Designing a nanobody against VP5

The target was VP5, or possibly one domain of it: MINGLYSIRDTKIGYQPPIALQSDGVACRAFREAMANKNQWPYTEDYEIWRVGQMDTETGMITACMPEYLMGGKDCAVE

The starting binder was this nanobody: QVQLVESGGGSVQAGGSLRLSCAASGTTFSIRVMGWFRQAPGKEREGVAALSSVSEVTYYADSVKGRFTVSLDNAKNTVYLQMNSLKPEDTALYYCAAGTRVRPPDRIFQNYDYWGQGTQVTVSA

Folding the sequences together gives this model.
């Protein structure tokens, strides 16, 4: 199975360590949930989620890609 | 290969409403963003509304915010543009477009890969 590798980017600091998720849609849903947690992610307007690679979950092989923007914390500003 | 077919254009008086449709076919799994653009005679084509199929976030040009709504029916691979409170300035040829990459908001109307033929919207005073 091939998972995407997704990183939360802080536009002021840089990219967080990536995590493997099943799809871009799953990553965006996880990101929306993360942005609702202001205790952990207090600077919502500075965060974005990017796909930075992929991982084969059977072999552990990781392949990088050119980072691809998916959405921003500003897109989560409603409740 | 993706094909886009617009429909729903027509003539309406100012203050009226129209709903445009854009049906996508072909390798639609590659589509990440759908957009609506318009071009009035003698003007450059401009972005109107866009929707990410990945995040479901919508984007609008300032001139149409609050009047236009973009939406997607995934089961039909069809994007819609609901246009309310139409003004003569909205008169243009409206194009549907699709892209394989989502751009940040300040570039959301750039680098679309597939284009429809356009559907005419005419708003009379």
């Amino acid at each position: 199975m091939i998972n995407g590798l997704y990183s939360i980017r802080d536009t002021k600091i840089g990219y967080q360590p990536p995590i493997a998720l099943q799809s871009d849609g799953v990553a965006c849903r996880a990101f929306r949930e993360a942005m609702a947690n202001k205790n952990q992610w207090p600077y919502t307007e500075d965060y974005e989620i990017w796909r930075v690679g992929q991982m084969d979950t059977e072999t552990g092989m990781i392949t990088a890609c050119m980072p691809e923007y998916l959405m921003g914390g500003k897109d989560c500003a409603v409740e | 290969q993706v094909q886009l077919v617009e429909s729903g254009g027509g003539s309406v008086q100012a203050g009226g409403s129209l709903r445009l449709s854009c049906a996508a076919s072909g390798t639609t799994f590659s589509i990440r963003v759908m957009g609506w653009f318009r071009q009035a005679p003698g003007k450059e084509r401009e972005g109107v509304a866009a929707l990410s199929s990945v995040s479901e976030v919508t984007y609008y040009a300032d001139s149409v915010k609050g009047r236009f709504t973009v939406s997607l029916d995934n089961a039909k691979n069809t994007v819609y543009l609901q246009m309310n409170s139409l003004k003569p300035e909205d008169t243009a040829l409206y194009y549907c477009a699709a892209g394989t990459r989502v751009r940040p908001p300040d570039r959301i109307f750039q680098n679309y890969d597939y284009w429809g033929q356009g559907t005419q919207v005419t708003v009379s005073a």

The site combined helical target residues, including Asp24, Cys28, Arg32, Lys74 and Asp75, with a strand running from Glu68 to Met71. Nanobody residues are numbered sequentially along the chain. In CDR1, binder Arg32 formed a salt bridge with target Asp24. In CDR2, Val54 rested on target Asp24 and Val57 on target Asp75, while Ser55 lay against target Cys28 and Met71 and made a backbone hydrogen bond to target Arg32. In CDR3, Val102, Pro104 and Pro105 gathered around target Tyr69.

All the structures and binding outcomes here were computed, and none was measured. Each variant substituted binder residues in the best design so far, the incumbent, and was compared with it.

1. The first variant changed Arg101 to Lys, Val102 to Trp and Arg103 to Val in CDR3. Predicted binding was much weaker. The arginines had only brushed target Glu68 and Tyr69, whereas Val102 had sat against Tyr69. Tryptophan may have been too bulky there, but the model found no reliable pose to check.

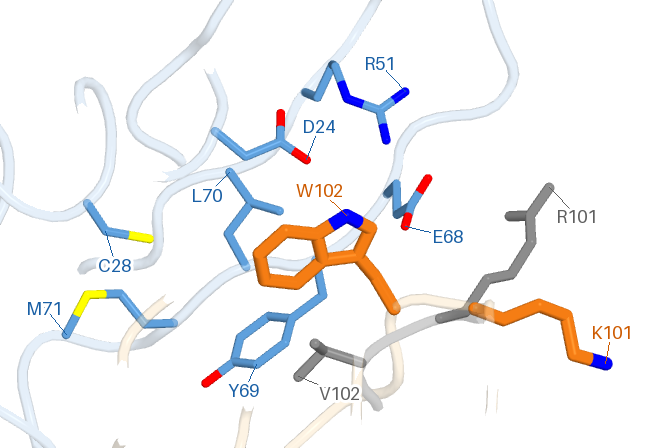
Val102 to Trp and Arg101 to Lys are overlaid on the earlier pose near target Glu68 and Tyr69, with old side chains gray, new ones orange and target residues blue. Throughout, dashed lines are the polar contacts of just the one model drawn; some don't hold up in repeat predictions, and the text doesn't count them.

2. Val54 to Arg, Val57 to Trp and Arg101 to Asn together gave much weaker predicted binding. The valines had lain against target Asp24 and Asp75. Arginine might in principle have paired with Asp24, but both CDR2 replacements needed far more room, and the complex could not be placed with confidence.

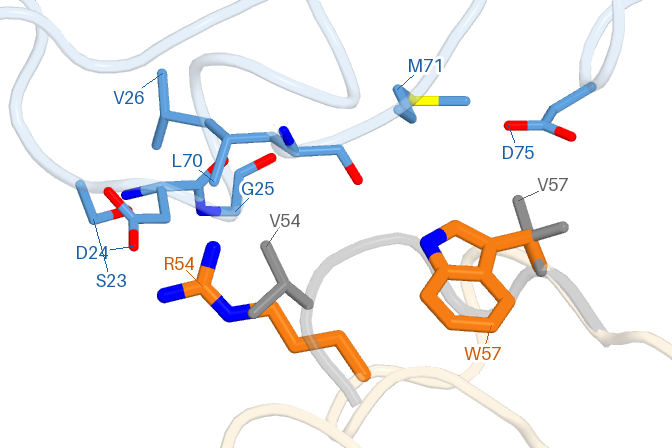
Val57 to Trp and Val54 to Arg are overlaid on the earlier pose near target Asp24 and Asp75.

3. Val57 to Trp was then tried alone, and predicted binding was again much weaker, with no dependable pose. This substitution was therefore sufficient to disrupt the modelled complex. The space beside target Asp75 probably suited a compact valine but not a large, rigid indole.

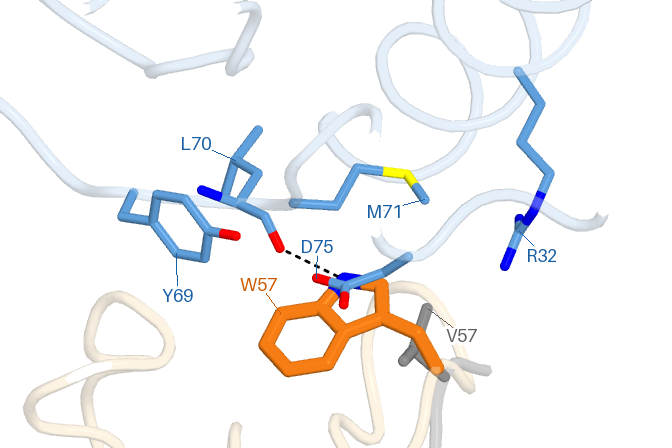
Val57 to Trp is shown with target Met71 and Asp75.

4. With Arg101 to Tyr, Arg103 to Thr and Pro104 to Tyr, predicted binding became far weaker, and the pose was uncertain. Of the original three, only Pro104 had made substantial contact, against target Tyr69. Proline also restricts the backbone, so its removal may have cost both packing and loop shape.

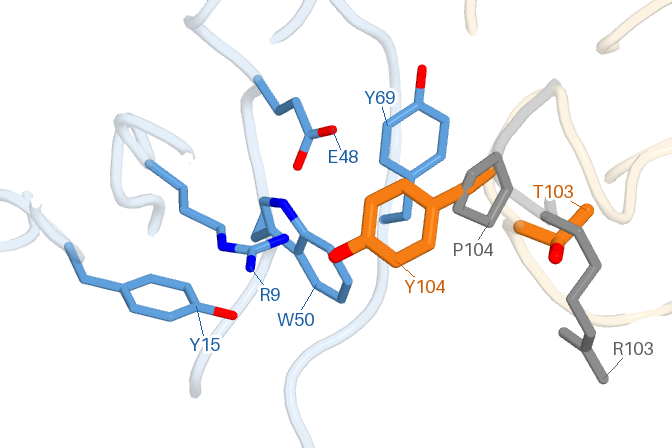
Pro104 to Tyr and Arg103 to Thr are overlaid on the earlier pose near target Trp50 and Tyr69.

5. The next variant combined Val54 to Arg, Val57 to Ala, Tyr59 to Arg and Val102 to Glu. Its predicted binding was much weaker. Tyr59 had only grazed target Asp75, but the valines had packed against target Asp24, Asp75 and Tyr69, respectively. Giving up that packing was a plausible cause, although no trustworthy pose emerged. The starting design remained the incumbent.

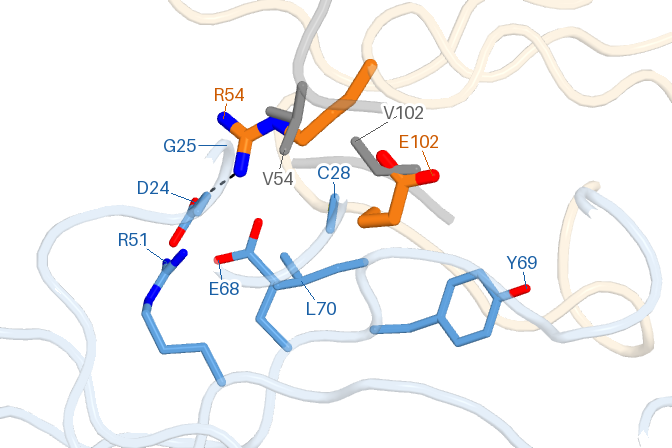
Val54 to Arg and Val102 to Glu are shown with target Asp24, Glu68 and Tyr69.

6. Pro105 to Arg, alone in CDR3, made predicted binding stronger. The proline had rested on target Tyr69; the arginine instead formed a salt bridge with target Asp75. A long, positively charged side chain suited this acidic helix residue, and the pairing apparently outweighed the lost ring contact. This variant became the incumbent.

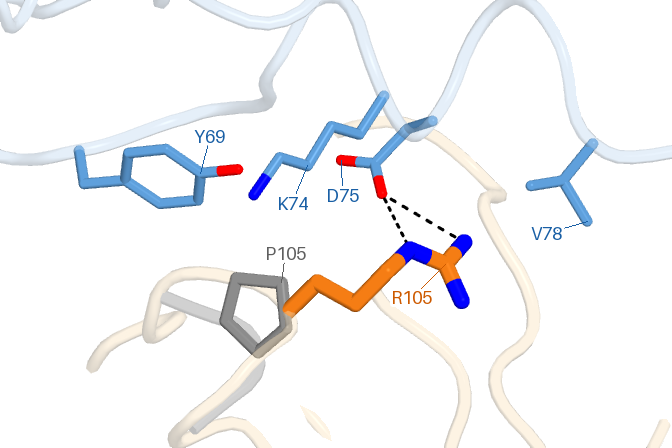
Pro105 to Arg is shown with target Tyr69, Lys74, Asp75 and Val78.

7. Ser52 to Ala, Glu56 to Gly, Arg105 to Pro and Gln110 to Leu left predicted binding much weaker. The restored proline returned to target Tyr69, giving up the Asp75 salt bridge and presumably the preceding gain. Position 56 also lost a slight touch on target Arg32. Positions 52 and 110 had no persistent target contact before or after.

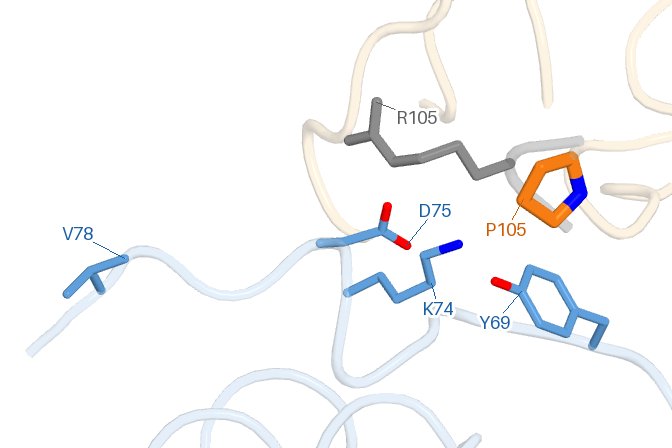
Arg105 to Pro is shown with target Tyr69 and Asp75.

8. Thr28 to Ile, Thr58 to Arg and Arg105 to Ser produced weaker predicted binding. Neither 28 nor 58 engaged the target steadily in either form. Serine, short and uncharged, merely skimmed target Tyr69, Lys74 and Asp75, so the missing salt bridge was the likeliest explanation.

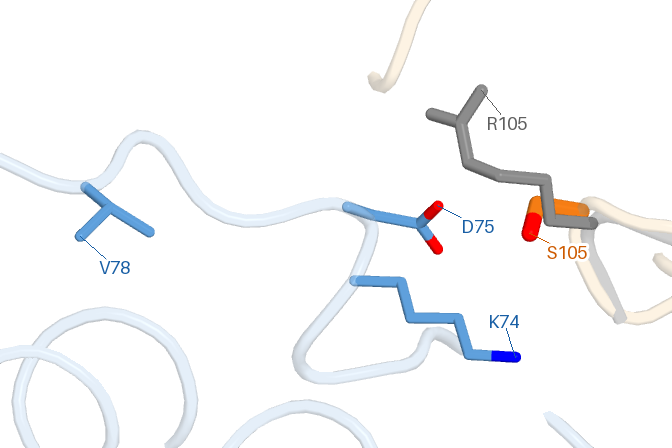
Arg105 to Ser is shown with target Lys74, Asp75 and Val78.

9. After Tyr59 to Lys, Thr100 to Lys and Arg103 to Gln, predicted binding was stronger. The substituted residues' contacts did not explain why. In the incumbent, Tyr59 had packed against and hydrogen-bonded to target Asp75, and lysine kept neither contact. Positions 100 and 103 still only brushed target Glu68 and Tyr69. The benefit may have been indirect, since binder Val102 now reached target Leu70 and Arg105 gained backbone-mediated hydrogen bonds with Asp75. All three substitutions were carried forward.

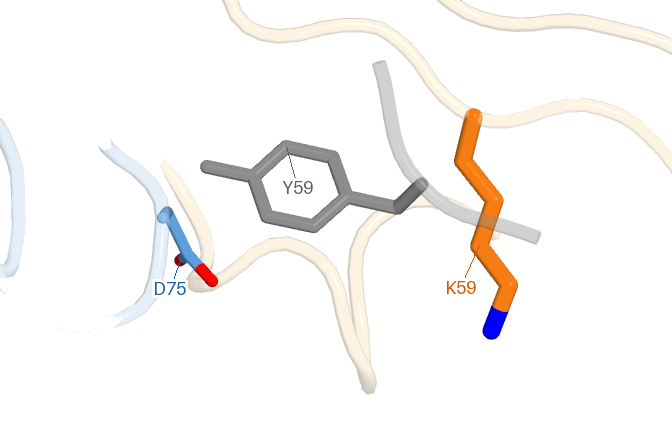
Tyr59 to Lys is shown beside target Asp75.

10. Met34 to Val in CDR1, Glu56 to Gly in CDR2 and Arg107 to His in CDR3 made predicted binding much weaker. Their own contacts hardly changed: 34 and 107 had no steady partner, and 56 still grazed target Arg32. Elsewhere, binder Val54 and Val102 lost target Leu70, and Arg105 lost a backbone hydrogen bond to target Asp75. A flexible glycine or altered internal packing might have shifted the loops.

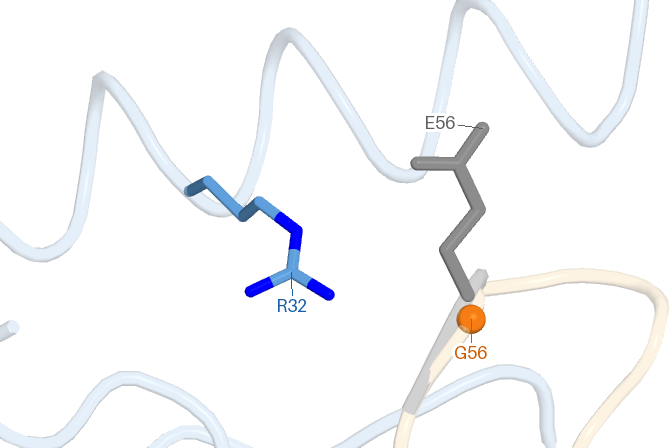
Glu56 to Gly is shown beside target Arg32.

11. Arg32 to Gly, Arg105 to Ser and Asp106 to Glu came next. Predicted binding was far weaker, and no convincing pose remained. In the incumbent, binder Arg32 had paired with target Glu68, though close to the like charge of target Arg51, and Asp106 had barely reached target Lys74. Arg105 had combined its Asp75 salt bridge with packing on target Glu79 and hydrogen bonds to the backbone of Asp75 and Ala77. Removing both arginines probably sacrificed too much.

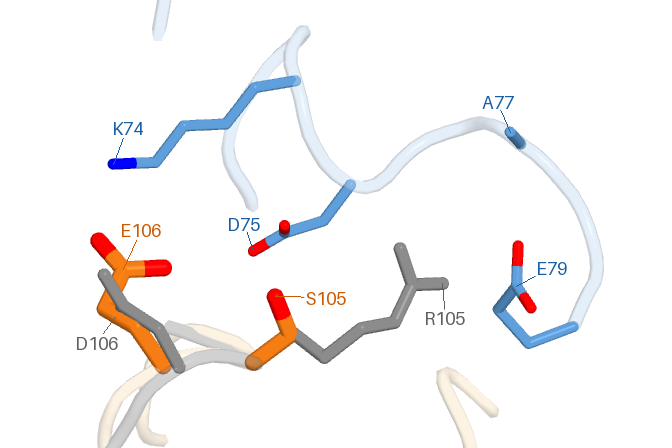
Arg105 to Ser and Asp106 to Glu are overlaid on the earlier pose near target Lys74 and Asp75.

12. For Val54 to Ile, Ser55 to Lys and Gln103 to Ala, the prediction was much weaker binding, without a reliable pose. Gln103 had been marginal, but Val54 had touched target Asp24 and Leu70, and Ser55 had nestled against target Cys28 and Met71. A long lysine may have been crowded there, or repelled by nearby target Arg32.

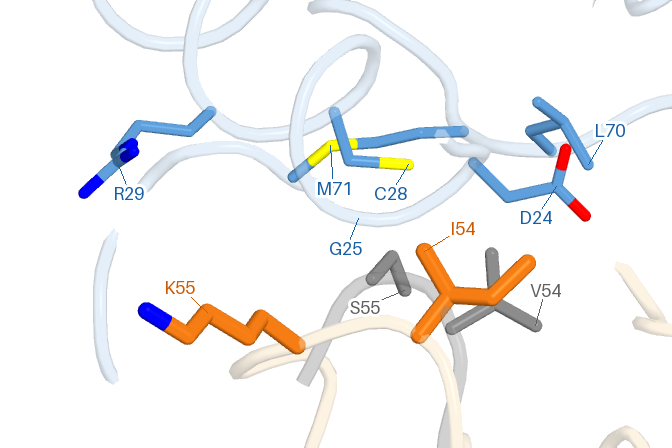
Val54 to Ile and Ser55 to Lys are overlaid on the earlier pose near target Asp24, Cys28 and Met71.

13. Val54 to Glu, Pro104 to Asn and Arg105 to Ile gave far weaker predicted binding and an unresolved pose. Each had a possible cost. Glutamate brought negative charge toward target Asp24, asparagine removed the proline ring from target Tyr69, and isoleucine could not form a salt bridge with target Asp75.

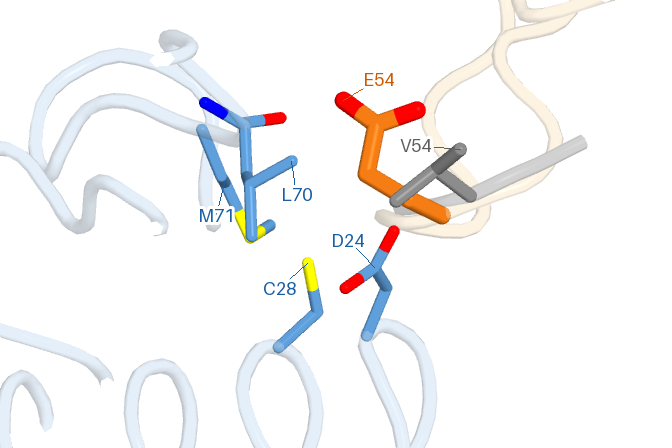
Val54 to Glu is overlaid on the earlier pose near target Asp24 and Leu70.

14. When Thr58 to Lys, Val102 to Met and Arg105 to Tyr were combined, predicted binding was much weaker. Thr58 had only skimmed target Glu79, while Val102 had rested on target Tyr69 and Leu70. Methionine was longer than valine, and tyrosine lacked the charge that had paired with target Asp75. Either could have mattered, but the pose was too uncertain to tell.

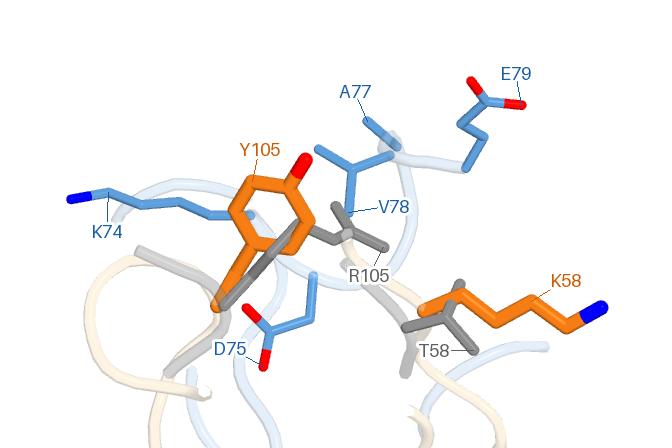
Arg105 to Tyr and Thr58 to Lys are shown with target Asp75 and Glu79.

15. Val54 to Thr, Ser55 to Ala, Glu56 to Asp and Arg105 to Glu also left predicted binding much weaker, with no secure placement. The CDR2 substitutions were chemically modest, though they altered residues facing target Asp24, Cys28 and Arg32. The stronger suspect was the charge reversal at 105, which would have set an acid near target Asp75 and Glu79.

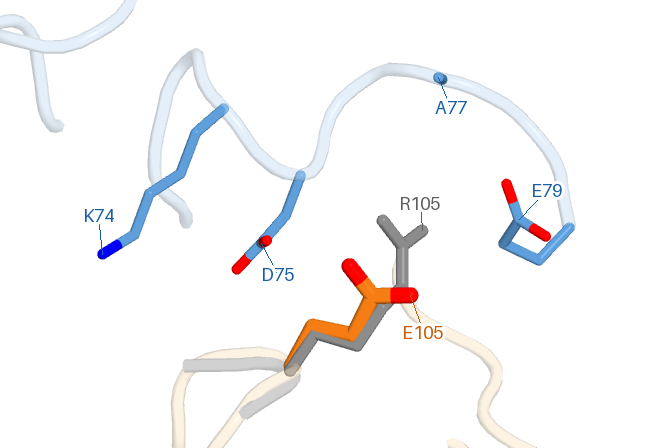
Arg105 to Glu is overlaid on the earlier pose near target Asp75 and Glu79.

16. With Arg32 to Lys, Ser52 to Ala, Ser53 to Lys and Asp106 to Glu, predicted binding became stronger. Glutamate, one carbon longer than aspartate, turned a glancing contact with target Lys74 into a salt bridge. Binder Lys32 gave up the salt bridge with target Glu68 but also escaped the close approach to target Arg51. Positions 52 and 53 still had no steady partner. Binder Arg105 gained packing on target Lys74 and Val78 while losing a backbone hydrogen bond to Asp75, and Val54 and Val102 left target Leu70. The new charge pair and reduced repulsion plausibly helped, though neither was isolated. All four substitutions entered the incumbent.

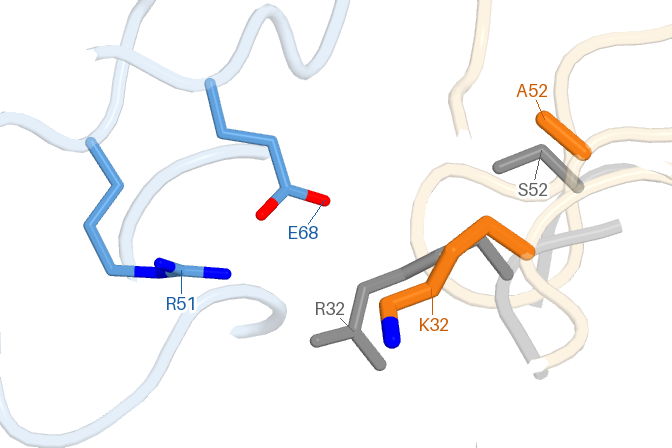
Arg32 to Lys and Ser52 to Ala are shown with target Arg51 and Glu68.

17. Val102 to Tyr, on its own, made predicted binding much weaker. Tyrosine kept the contact with target Tyr69 and added Leu70. However, binder Val57 lost target Met71, and Arg105 exchanged its Asp75 salt bridge and Lys74 packing for backbone-mediated hydrogen bonds with target Asp75 and Ala77. The larger ring seemed to displace more valuable contacts than it added, and the incumbent stood.

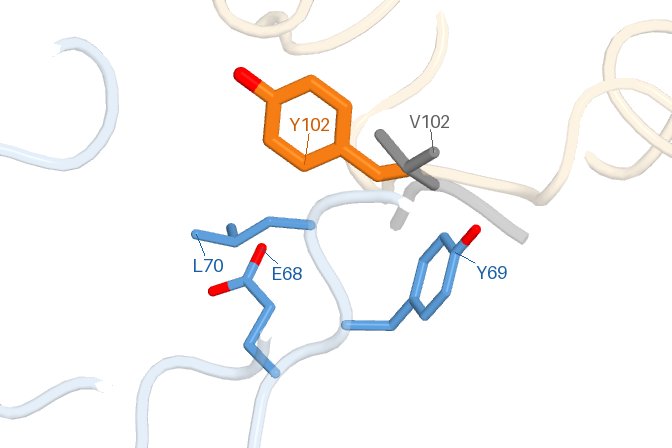
Val102 to Tyr is shown with target Glu68, Tyr69 and Leu70.

The best design overall was variant 16, with a confidently modelled interface and much stronger predicted binding than the start. It carried Pro105 to Arg together with the substitutions of variants 9 and 16.

Its sequence was: QVQLVESGGGSVQAGGSLRLSCAASGTTFSIKVMGWFRQAPGKEREGVAALAKVSEVTKYADSVKGRFTVSLDNAKNTVYLQMNSLKPEDTALYYCAAGKRVQPRERIFQNYDYWGQGTQVTVSA

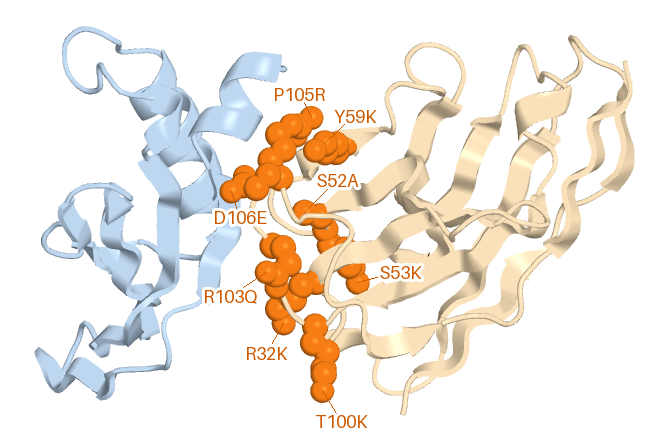
The whole final complex is shown with the target pale blue, the binder pale orange and side chains that differ from the start as orange spheres.

For this target, the predictions favored complementary charges in CDR3: binder Arg105 paired with target Asp75, and Glu106 with target Lys74. Arginine at 105 had the clearest support, since it helped alone and every variant replacing it fared worse. Glutamate at 106 helped only as part of a group.

Around those charges, the predictions favored compact side chains: Val54 on target Asp24, Ser55 against Cys28 and Met71 with its backbone bond to target Arg32, Val57 on Met71 and Asp75, and Val102 and Pro104 on Tyr69. The evidence at 54, 55 and 104 came only from combined substitutions. The things to avoid were large aromatic rings at 57 or 102, loss of the positive charge at 105 and, more tentatively, glycine at 56 or extra contacts gained at the expense of the Asp75 salt bridge.